The binder covers a short helix and its neighbouring loops on an NlpC/P60 domain-containing protein from Candidatus Adlerbacteria.

Target: MHVVGGSMVKELLIERARACIGVSTYRRSATLAEAPKVFNCFRFTQWLWSSVEIQLPDHQLLYSRAVPVPFGDIDTADLVFVPRLEYSVAEDDFGHVGIATGMSTIIHATKWKNGVIEEPLSEFANRGCLGVRRIPEQYYCRP

Starting antibody Fv: VH: EVQLVESGGGLIQPGGSLRLSCAASGLSITEMTVHWVRQAPGKGLEWVSVLNVLGIEQYADSVKGRFTISRNNSKNTLYLQMNSLRAEDTAIYYCARNFRNALDSWGQGTLVTVSS VL: DIQMTQSPSSVSASVGDRVTITCRASQGVDYRLAWYQQKPGKAPQLLIYAASRLQSGVPPRFSGSGSGTDFTLTITSLQPEDFASYYCQQSGNGATPTFGGGTKVEIK

Backbone model:
Amino acid sequence: MHVVGGSMVKELLIERARACIGVSTYRRSATLAEAPKVFNCFRFTQWLWSSVEIQLPDHQLLYSRAVPVPFGDIDTADLVFVPRLEYSVAEDDFGHVGIATGMSTIIHATKWKNGVIEEPLSEFANRGCLGVRRIPEQYYCRP
Amino acid sequence: EVQLVESGGGLIQPGGSLRLSCAASGLSITEMTVHWVRQAPGKGLEWVSVLNVLGIEQYADSVKGRFTISRNNSKNTLYLQMNSLRAEDTAIYYCARNFRNALDSWGQGTLVTVSS
Amino acid sequence: DIQMTQSPSSVSASVGDRVTITCRASQGVDYRLAWYQQKPGKAPQLLIYAASRLQSGVPPRFSGSGSGTDFTLTITSLQPEDFASYYCQQSGNGATPTFGGGTKVEIK
Repeated sequence: MHVVGGSMVKELLIERARACIGVSTYRRSATLAEAPKVFNCFRFTQWLWSSVEIQLPDHQLLYSRAVPVPFGDIDTADLVFVPRLEYSVAEDDFGHVGIATGMSTIIHATKWKNGVIEEPLSEFANRGCLGVRRIPEQYYCRP
Repeated sequence: EVQLVESGGGLIQPGGSLRLSCAASGLSITEMTVHWVRQAPGKGLEWVSVLNVLGIEQYADSVKGRFTISRNNSKNTLYLQMNSLRAEDTAIYYCARNFRNALDSWGQGTLVTVSS
Repeated sequence: DIQMTQSPSSVSASVGDRVTITCRASQGVDYRLAWYQQKPGKAPQLLIYAASRLQSGVPPRFSGSGSGTDFTLTITSLQPEDFASYYCQQSGNGATPTFGGGTKVEIK
């Protein structure tokens, strides 16, 4: 399982994310029940992790509770948070999120492409990085 | 709150070398994507180089192989090493922080004149 | 590389006038376009990011619109302090950013 197979689980998350490219659409108000047909950036993240039976907390709690990662250490399945530019939001919005592939790219659901895309991680660097978060190892090691 | 101050400009002969500095305050240089942008006298803005938060360097074709961008994290300072300088490198050089896909903080600029 | 074509190169206008400046990208850049103001002898200052978002401290008479390849900066009631040069800049595709050629707004 995860002690040996953690990288396999992370690779499966990326495969699942890629399957949505060109298929899913974007809506700010998307609910998890509409997945995988419709996403917002955070519902996409929640849906991905649900495939390995991990229930991510809400956006704010996820940002505050998950393991902080330095920008230079970004790796597969890390969650990268950047300033939200897709629409006007309150000043304390928790930003836009994508999932790092470990191959210097990021996959995310975005209004600008009406769906899920993969693009260079440097595009998120150009937005400015609010922070990077890693799902703690113990979530992958189920009894 | 982010402030950037360039220094190191001056008069240099063609073929010479010069190192520009960009001292940052208000945020660690390791948390910034910072660009060099230049402006020849009476001309528009020309992008020169970037060092992003991921440590990736990129250069304009006109300076590739001659200019090197780097930083010193303990001094919170970005550098542009300019070698094999040419007359067309004459410009005011700005450093500017990229945030939200835009250069939202600029230094005052430092003049580089390449003339015999 | 993505080329930015900015027009006009200059415009003469009076205080109170409406001024419109356009930029066209050679490839789509989505909303990844910024506008800068530069007064003589000064560094550029950011006006608009993400095509239409007003930078903090910028007066609301400035507005940006467009997406993809065609973008517009509008000044709805020109003030004396707005006589300056204006530049667009794309940052799309993760590639090298490029600037438009600039527009000089001069007093008539």

Numbering runs sequentially along each chain. All structures and outcomes here are computed, not measured.

## Step 1

Light-chain R53 hydrogen-bonds to target L85, Y87 and S88, and light-chain N93 to target E123. What do the replacements R53Q and N93M do to affinity?

Prediction: They lower it. Those bonds disappear, a likely cause, leaving Q53 against target E86 and M93 grazing E123.

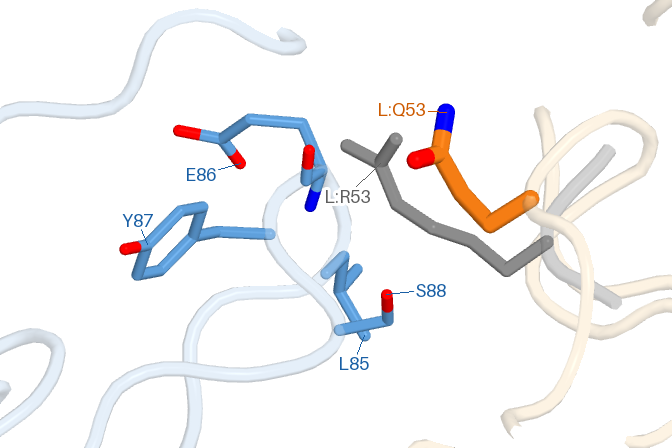
Light-chain R53Q, with the old side chain gray, the new one orange, and target L85, E86, Y87 and S88 blue. Only one of the repeated predictions is pictured each time, with dashes for its possible hydrogen bonds; the discussion ignores those that don't recur across predictions.

## Step 2

Light-chain R32 forms salt bridges with target E119 and E123, while light-chain R53 holds the target's L85 loop. True or false: R32K with R53K changes binding very little.

Prediction: False; binding improves, and this becomes the incumbent, the best design so far. K32 bridges only to E123, K53 contacts target L85 and Y87, and heavy-chain F99 reaches target L130. The contacts offer no clear explanation.

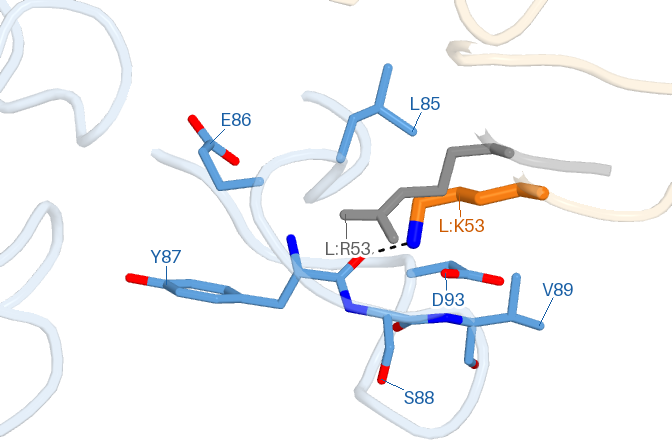
Light-chain R53K beside target L85, Y87 and S88.

## Step 3

Heavy-chain N101 hydrogen-bonds to target N126, while light-chain P97 has no stable target contact. N101I with P97I: keep or toss?

Prediction: Toss; binding worsens sharply. The complex cannot be modelled reliably, so the cause is unclear.

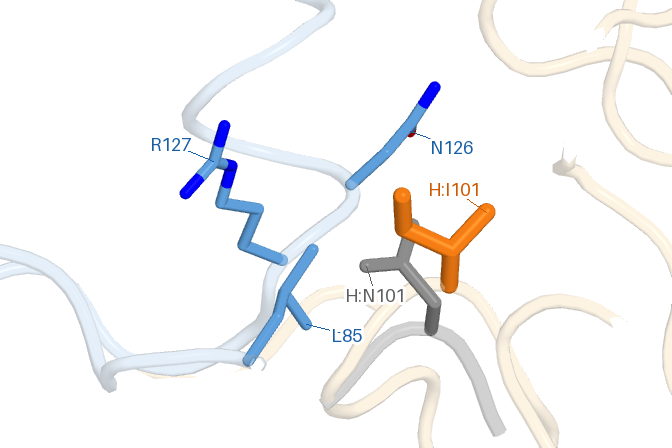
Heavy-chain N101I beside target L85, N126 and R127.

## Step 4

Heavy-chain N101 bonds to the target backbone at N126, and light-chain K53 at Y87. Should N101T with K53R count as a gain-of-binding variant?

Prediction: No, binding is neutral, and the incumbent stays. Both positions still bond to those residues, which may explain the tolerance.

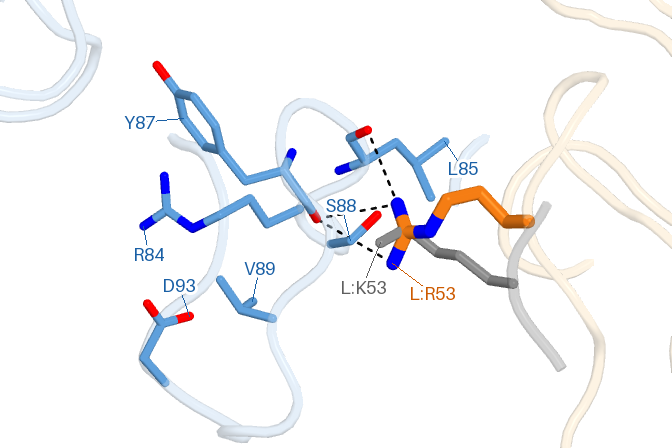
Light-chain K53R beside target R84, L85 and Y87.

## Step 5

Heavy-chain E31 touches target F71, heavy-chain N101 meets target N126, and light-chain Y31 rests on target L85 and W112. What do E31F, N101L and Y31F do to affinity?

Prediction: They lower it greatly. No dependable binding arrangement emerges, and no single replacement can be blamed.

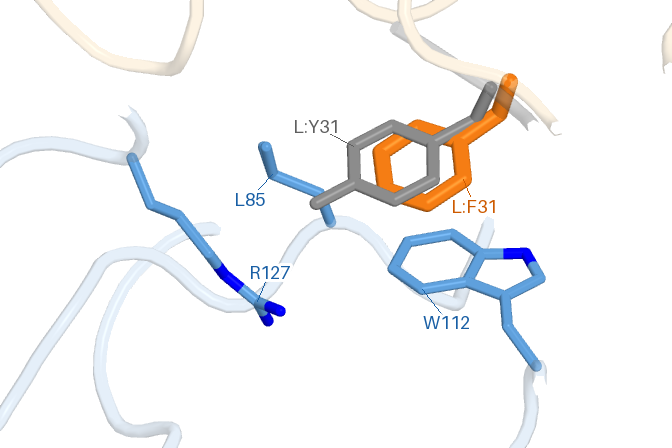
Light-chain Y31F, laid onto the incumbent's pose, beside target L85, W112 and R127.

## Step 6

Light-chain K53 touches target L85 and bonds to the backbone of target Y87. True or false: K53R alone changes binding very little.

Prediction: True, and the incumbent stays. Arginine keeps the Y87 bond, so either long, positive side chain seems to serve. That points to light-chain R32K as the source of step 2's gain.

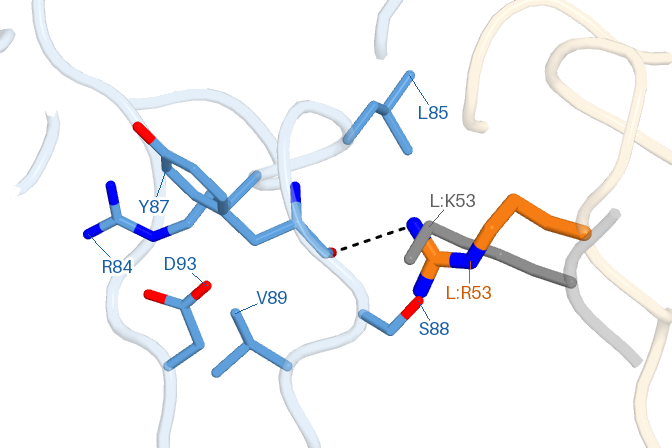
Light-chain K53R beside target L85, Y87 and S88.

## Step 7

Heavy-chain L54 rests on target L121 and A125, heavy-chain N101 meets target N126, and light-chain K53 meets target L85 and Y87. L54F, N101T and K53R: keep or toss?

Prediction: Keep; binding improves, and all three enter the incumbent. F54 additionally reaches target F71, I74 and C129. The other two replacements are neutral together in step 4, so the gain probably comes from the larger ring filling this hydrophobic pocket.

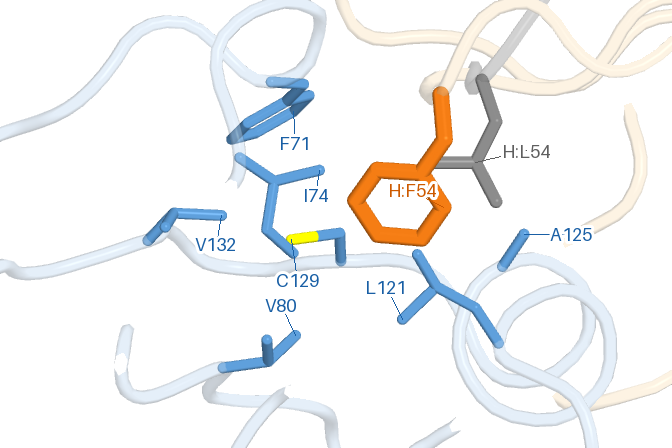
Heavy-chain L54F among target F71, I74, L121, A125 and C129.

## Step 8

Light-chain Y31 lies against target L85 and W112. Is Y31I a gain-of-binding variant?

Prediction: No, binding is neutral, and tyrosine stays. Isoleucine touches the same pair, suggesting that nonpolar contact suffices without the ring or hydroxyl.

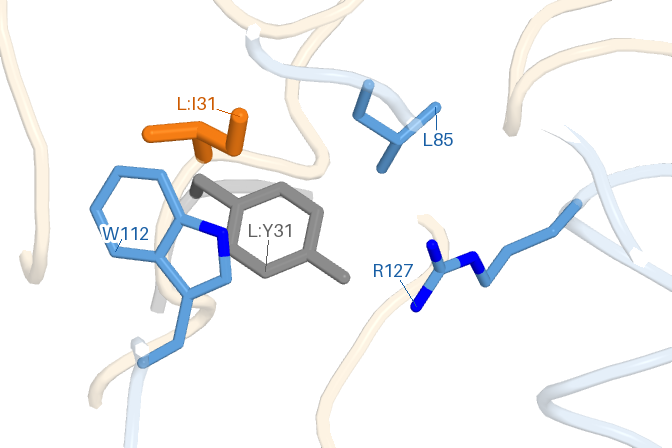
Light-chain Y31I beside target L85, W112 and R127.

## Step 9

Heavy-chain T101 shares a backbone hydrogen bond with target N126 and touches target R127. What does T101F do to affinity?

Prediction: It raises it, and F101 joins the incumbent. The bond survives while phenylalanine spreads across target L85, N126 and R127, probably burying more surface. Heavy-chain T33 also gains a bond to target A125, and light-chain R53 one to target Y87.

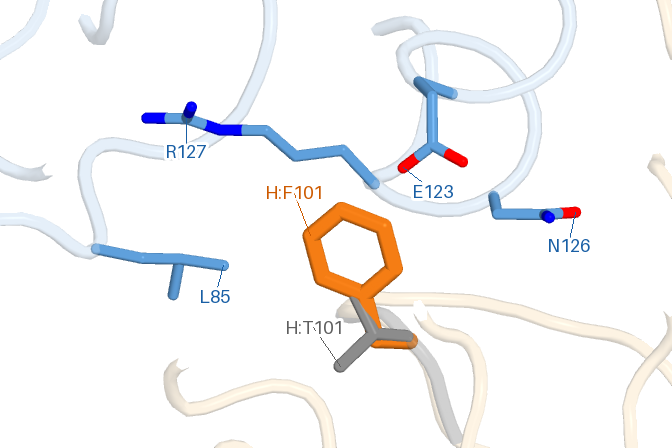
Heavy-chain T101F beside target L85, N126 and R127.

## Step 10

Heavy-chain F101 covers target L85, N126 and R127, while light-chain R53 bonds to the target backbone at L85 and Y87. True or false: F101N with R53F changes binding very little.

Prediction: False; binding deteriorates. N101 contacts only N126, and F53 lies against target L85 and E86 with a ring that cannot donate those hydrogen bonds. Both losses may contribute.

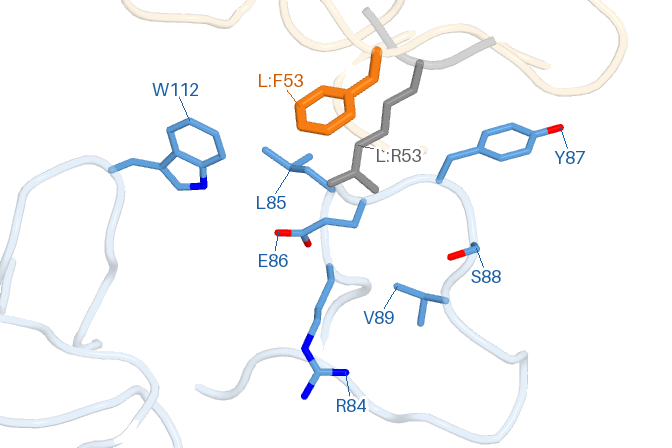
Light-chain R53F beside target L85, E86 and Y87.

## Step 11

Heavy-chain T30 grazes target F71, and light-chain S91 and G92 graze target E123. T30F, S91Y and G92R: keep or toss?

Prediction: Toss; binding worsens greatly. Y91 meets target N126, but F30 and R92 hardly engage, and heavy-chain T33 loses its bond to target A125. The added bulk may disturb the fit.

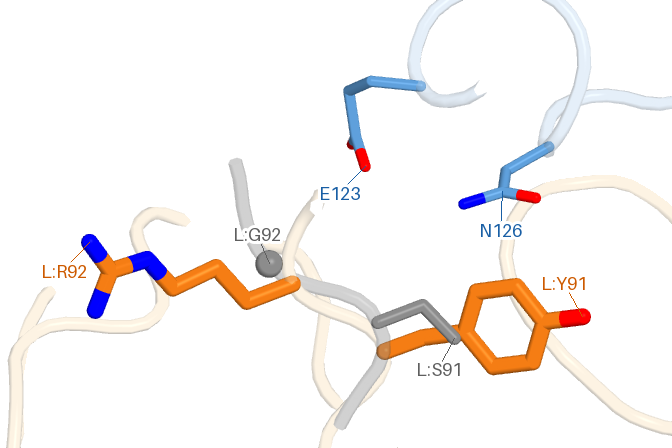
Light-chain S91Y and G92R beside target E123 and N126.

## Step 12

Heavy-chain N98 touches target N126, heavy-chain F99 covers target P83, G128 and L130, and light-chain G92 brushes target E123. Do N98R, F99L and G92R make a gain-of-binding variant?

Prediction: No, binding falls steeply. The binder's placement is too uncertain to show why.

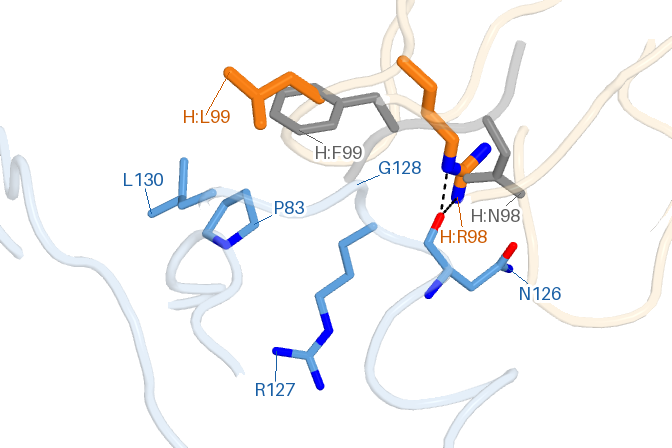
Heavy-chain N98R and F99L beside target P83, N126, G128 and L130.

## Step 13

Heavy-chain F54 fills the pocket around target L121, and heavy-chain F101 spans target L85, N126 and R127. What do F54L and F101L do to affinity?

Prediction: They lower it sharply. L54 misses target I74 and C129, while L101 keeps its neighbours but loses the backbone bond to N126. Either change could matter.

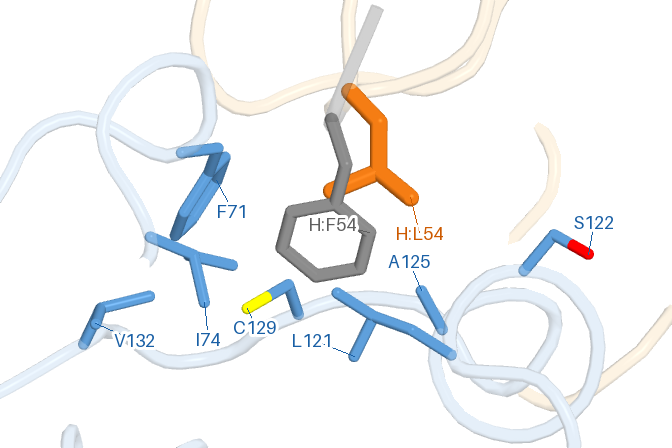
Heavy-chain F54L among target F71, I74, L121 and C129.

## Step 14

Heavy-chain F54 contacts target F71, I74, L121, A125 and C129. True or false: F54Y changes binding very little.

Prediction: False; binding deteriorates greatly. Tyrosine touches the same residues, though light-chain R53 loses some hold on target L85 and Y87. The added hydroxyl may be costly to bury in nonpolar surroundings.

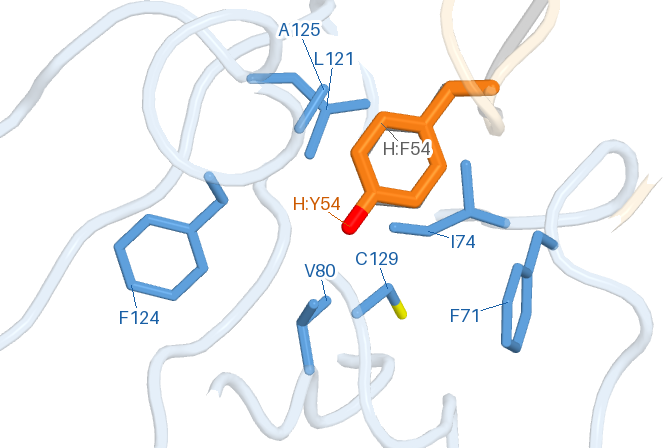
Heavy-chain F54Y among target F71, I74, L121, A125 and C129.

## Step 15

Heavy-chain F54 reaches across the pocket to target I74 and C129. F54L alone: keep or toss?

Prediction: Toss; binding worsens greatly. Leucine retains only target L121, suggesting that the pocket needs the ring's size and shape as well as its hydrophobicity.

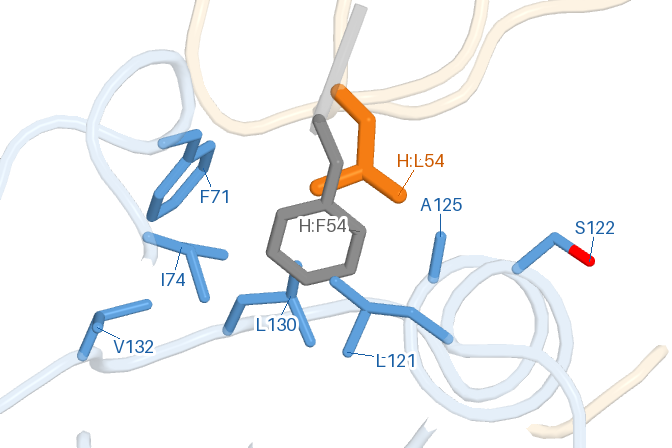
Heavy-chain F54L among target F71, I74, L121 and A125.

## Step 16

Heavy-chain F99 lies on target P83, G128 and L130, and the backbone of light-chain G94 bonds to target E123. Should F99A with G94N count as a gain-of-binding variant?

Prediction: No, it loses binding. Both new residues only skim the target, so the lost ring contacts, the lost bond or both may be responsible.

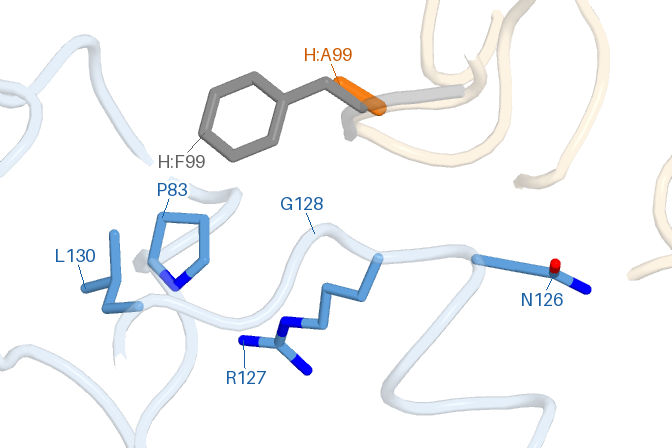
Heavy-chain F99A beside target P83, G128 and L130.

## What does this target want from a binder?

The best design comes from step 9 and is predicted to bind far better than the start. It carries heavy-chain L54F and N101F and light-chain R32K, with light-chain position 53 back at arginine.

Final design: VH: EVQLVESGGGLIQPGGSLRLSCAASGLSITEMTVHWVRQAPGKGLEWVSVLNVFGIEQYADSVKGRFTISRNNSKNTLYLQMNSLRAEDTAIYYCARNFRFALDSWGQGTLVTVSS VL: DIQMTQSPSSVSASVGDRVTITCRASQGVDYKLAWYQQKPGKAPQLLIYAASRLQSGVPPRFSGSGSGTDFTLTITSLQPEDFASYYCQQSGNGATPTFGGGTKVEIK

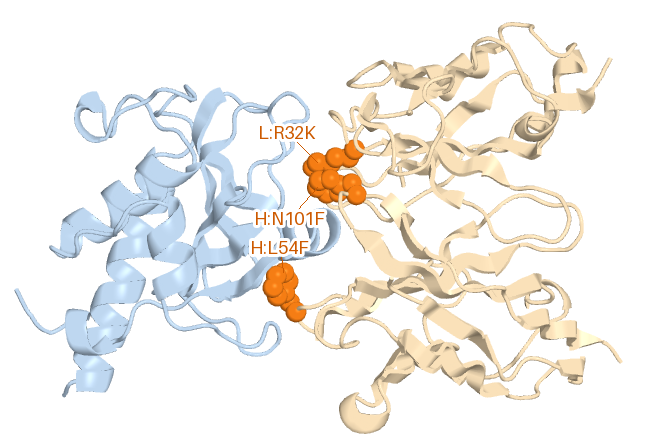
The final complex, with the target pale blue, the binder pale orange and the side chains that differ from the start as orange spheres.

The predictions favor phenylalanine at heavy-chain 54, in the target's hydrophobic pocket, and at heavy-chain 101, across target L85, N126 and R127. They also favor retaining heavy-chain F99 and light-chain G94, although neither is tested alone.

In the light chain, they favor lysine at 32 facing target E123, arginine or lysine at 53 to bond with the target's loop backbone, and tyrosine or isoleucine at 31 against target L85 and W112.

They disfavor leucine or tyrosine at heavy-chain 54. On the weaker evidence of combined replacements, they also disfavor leucine or isoleucine at heavy-chain 101, uncharged residues at light-chain 53, and added bulk at light-chain 91 and 92.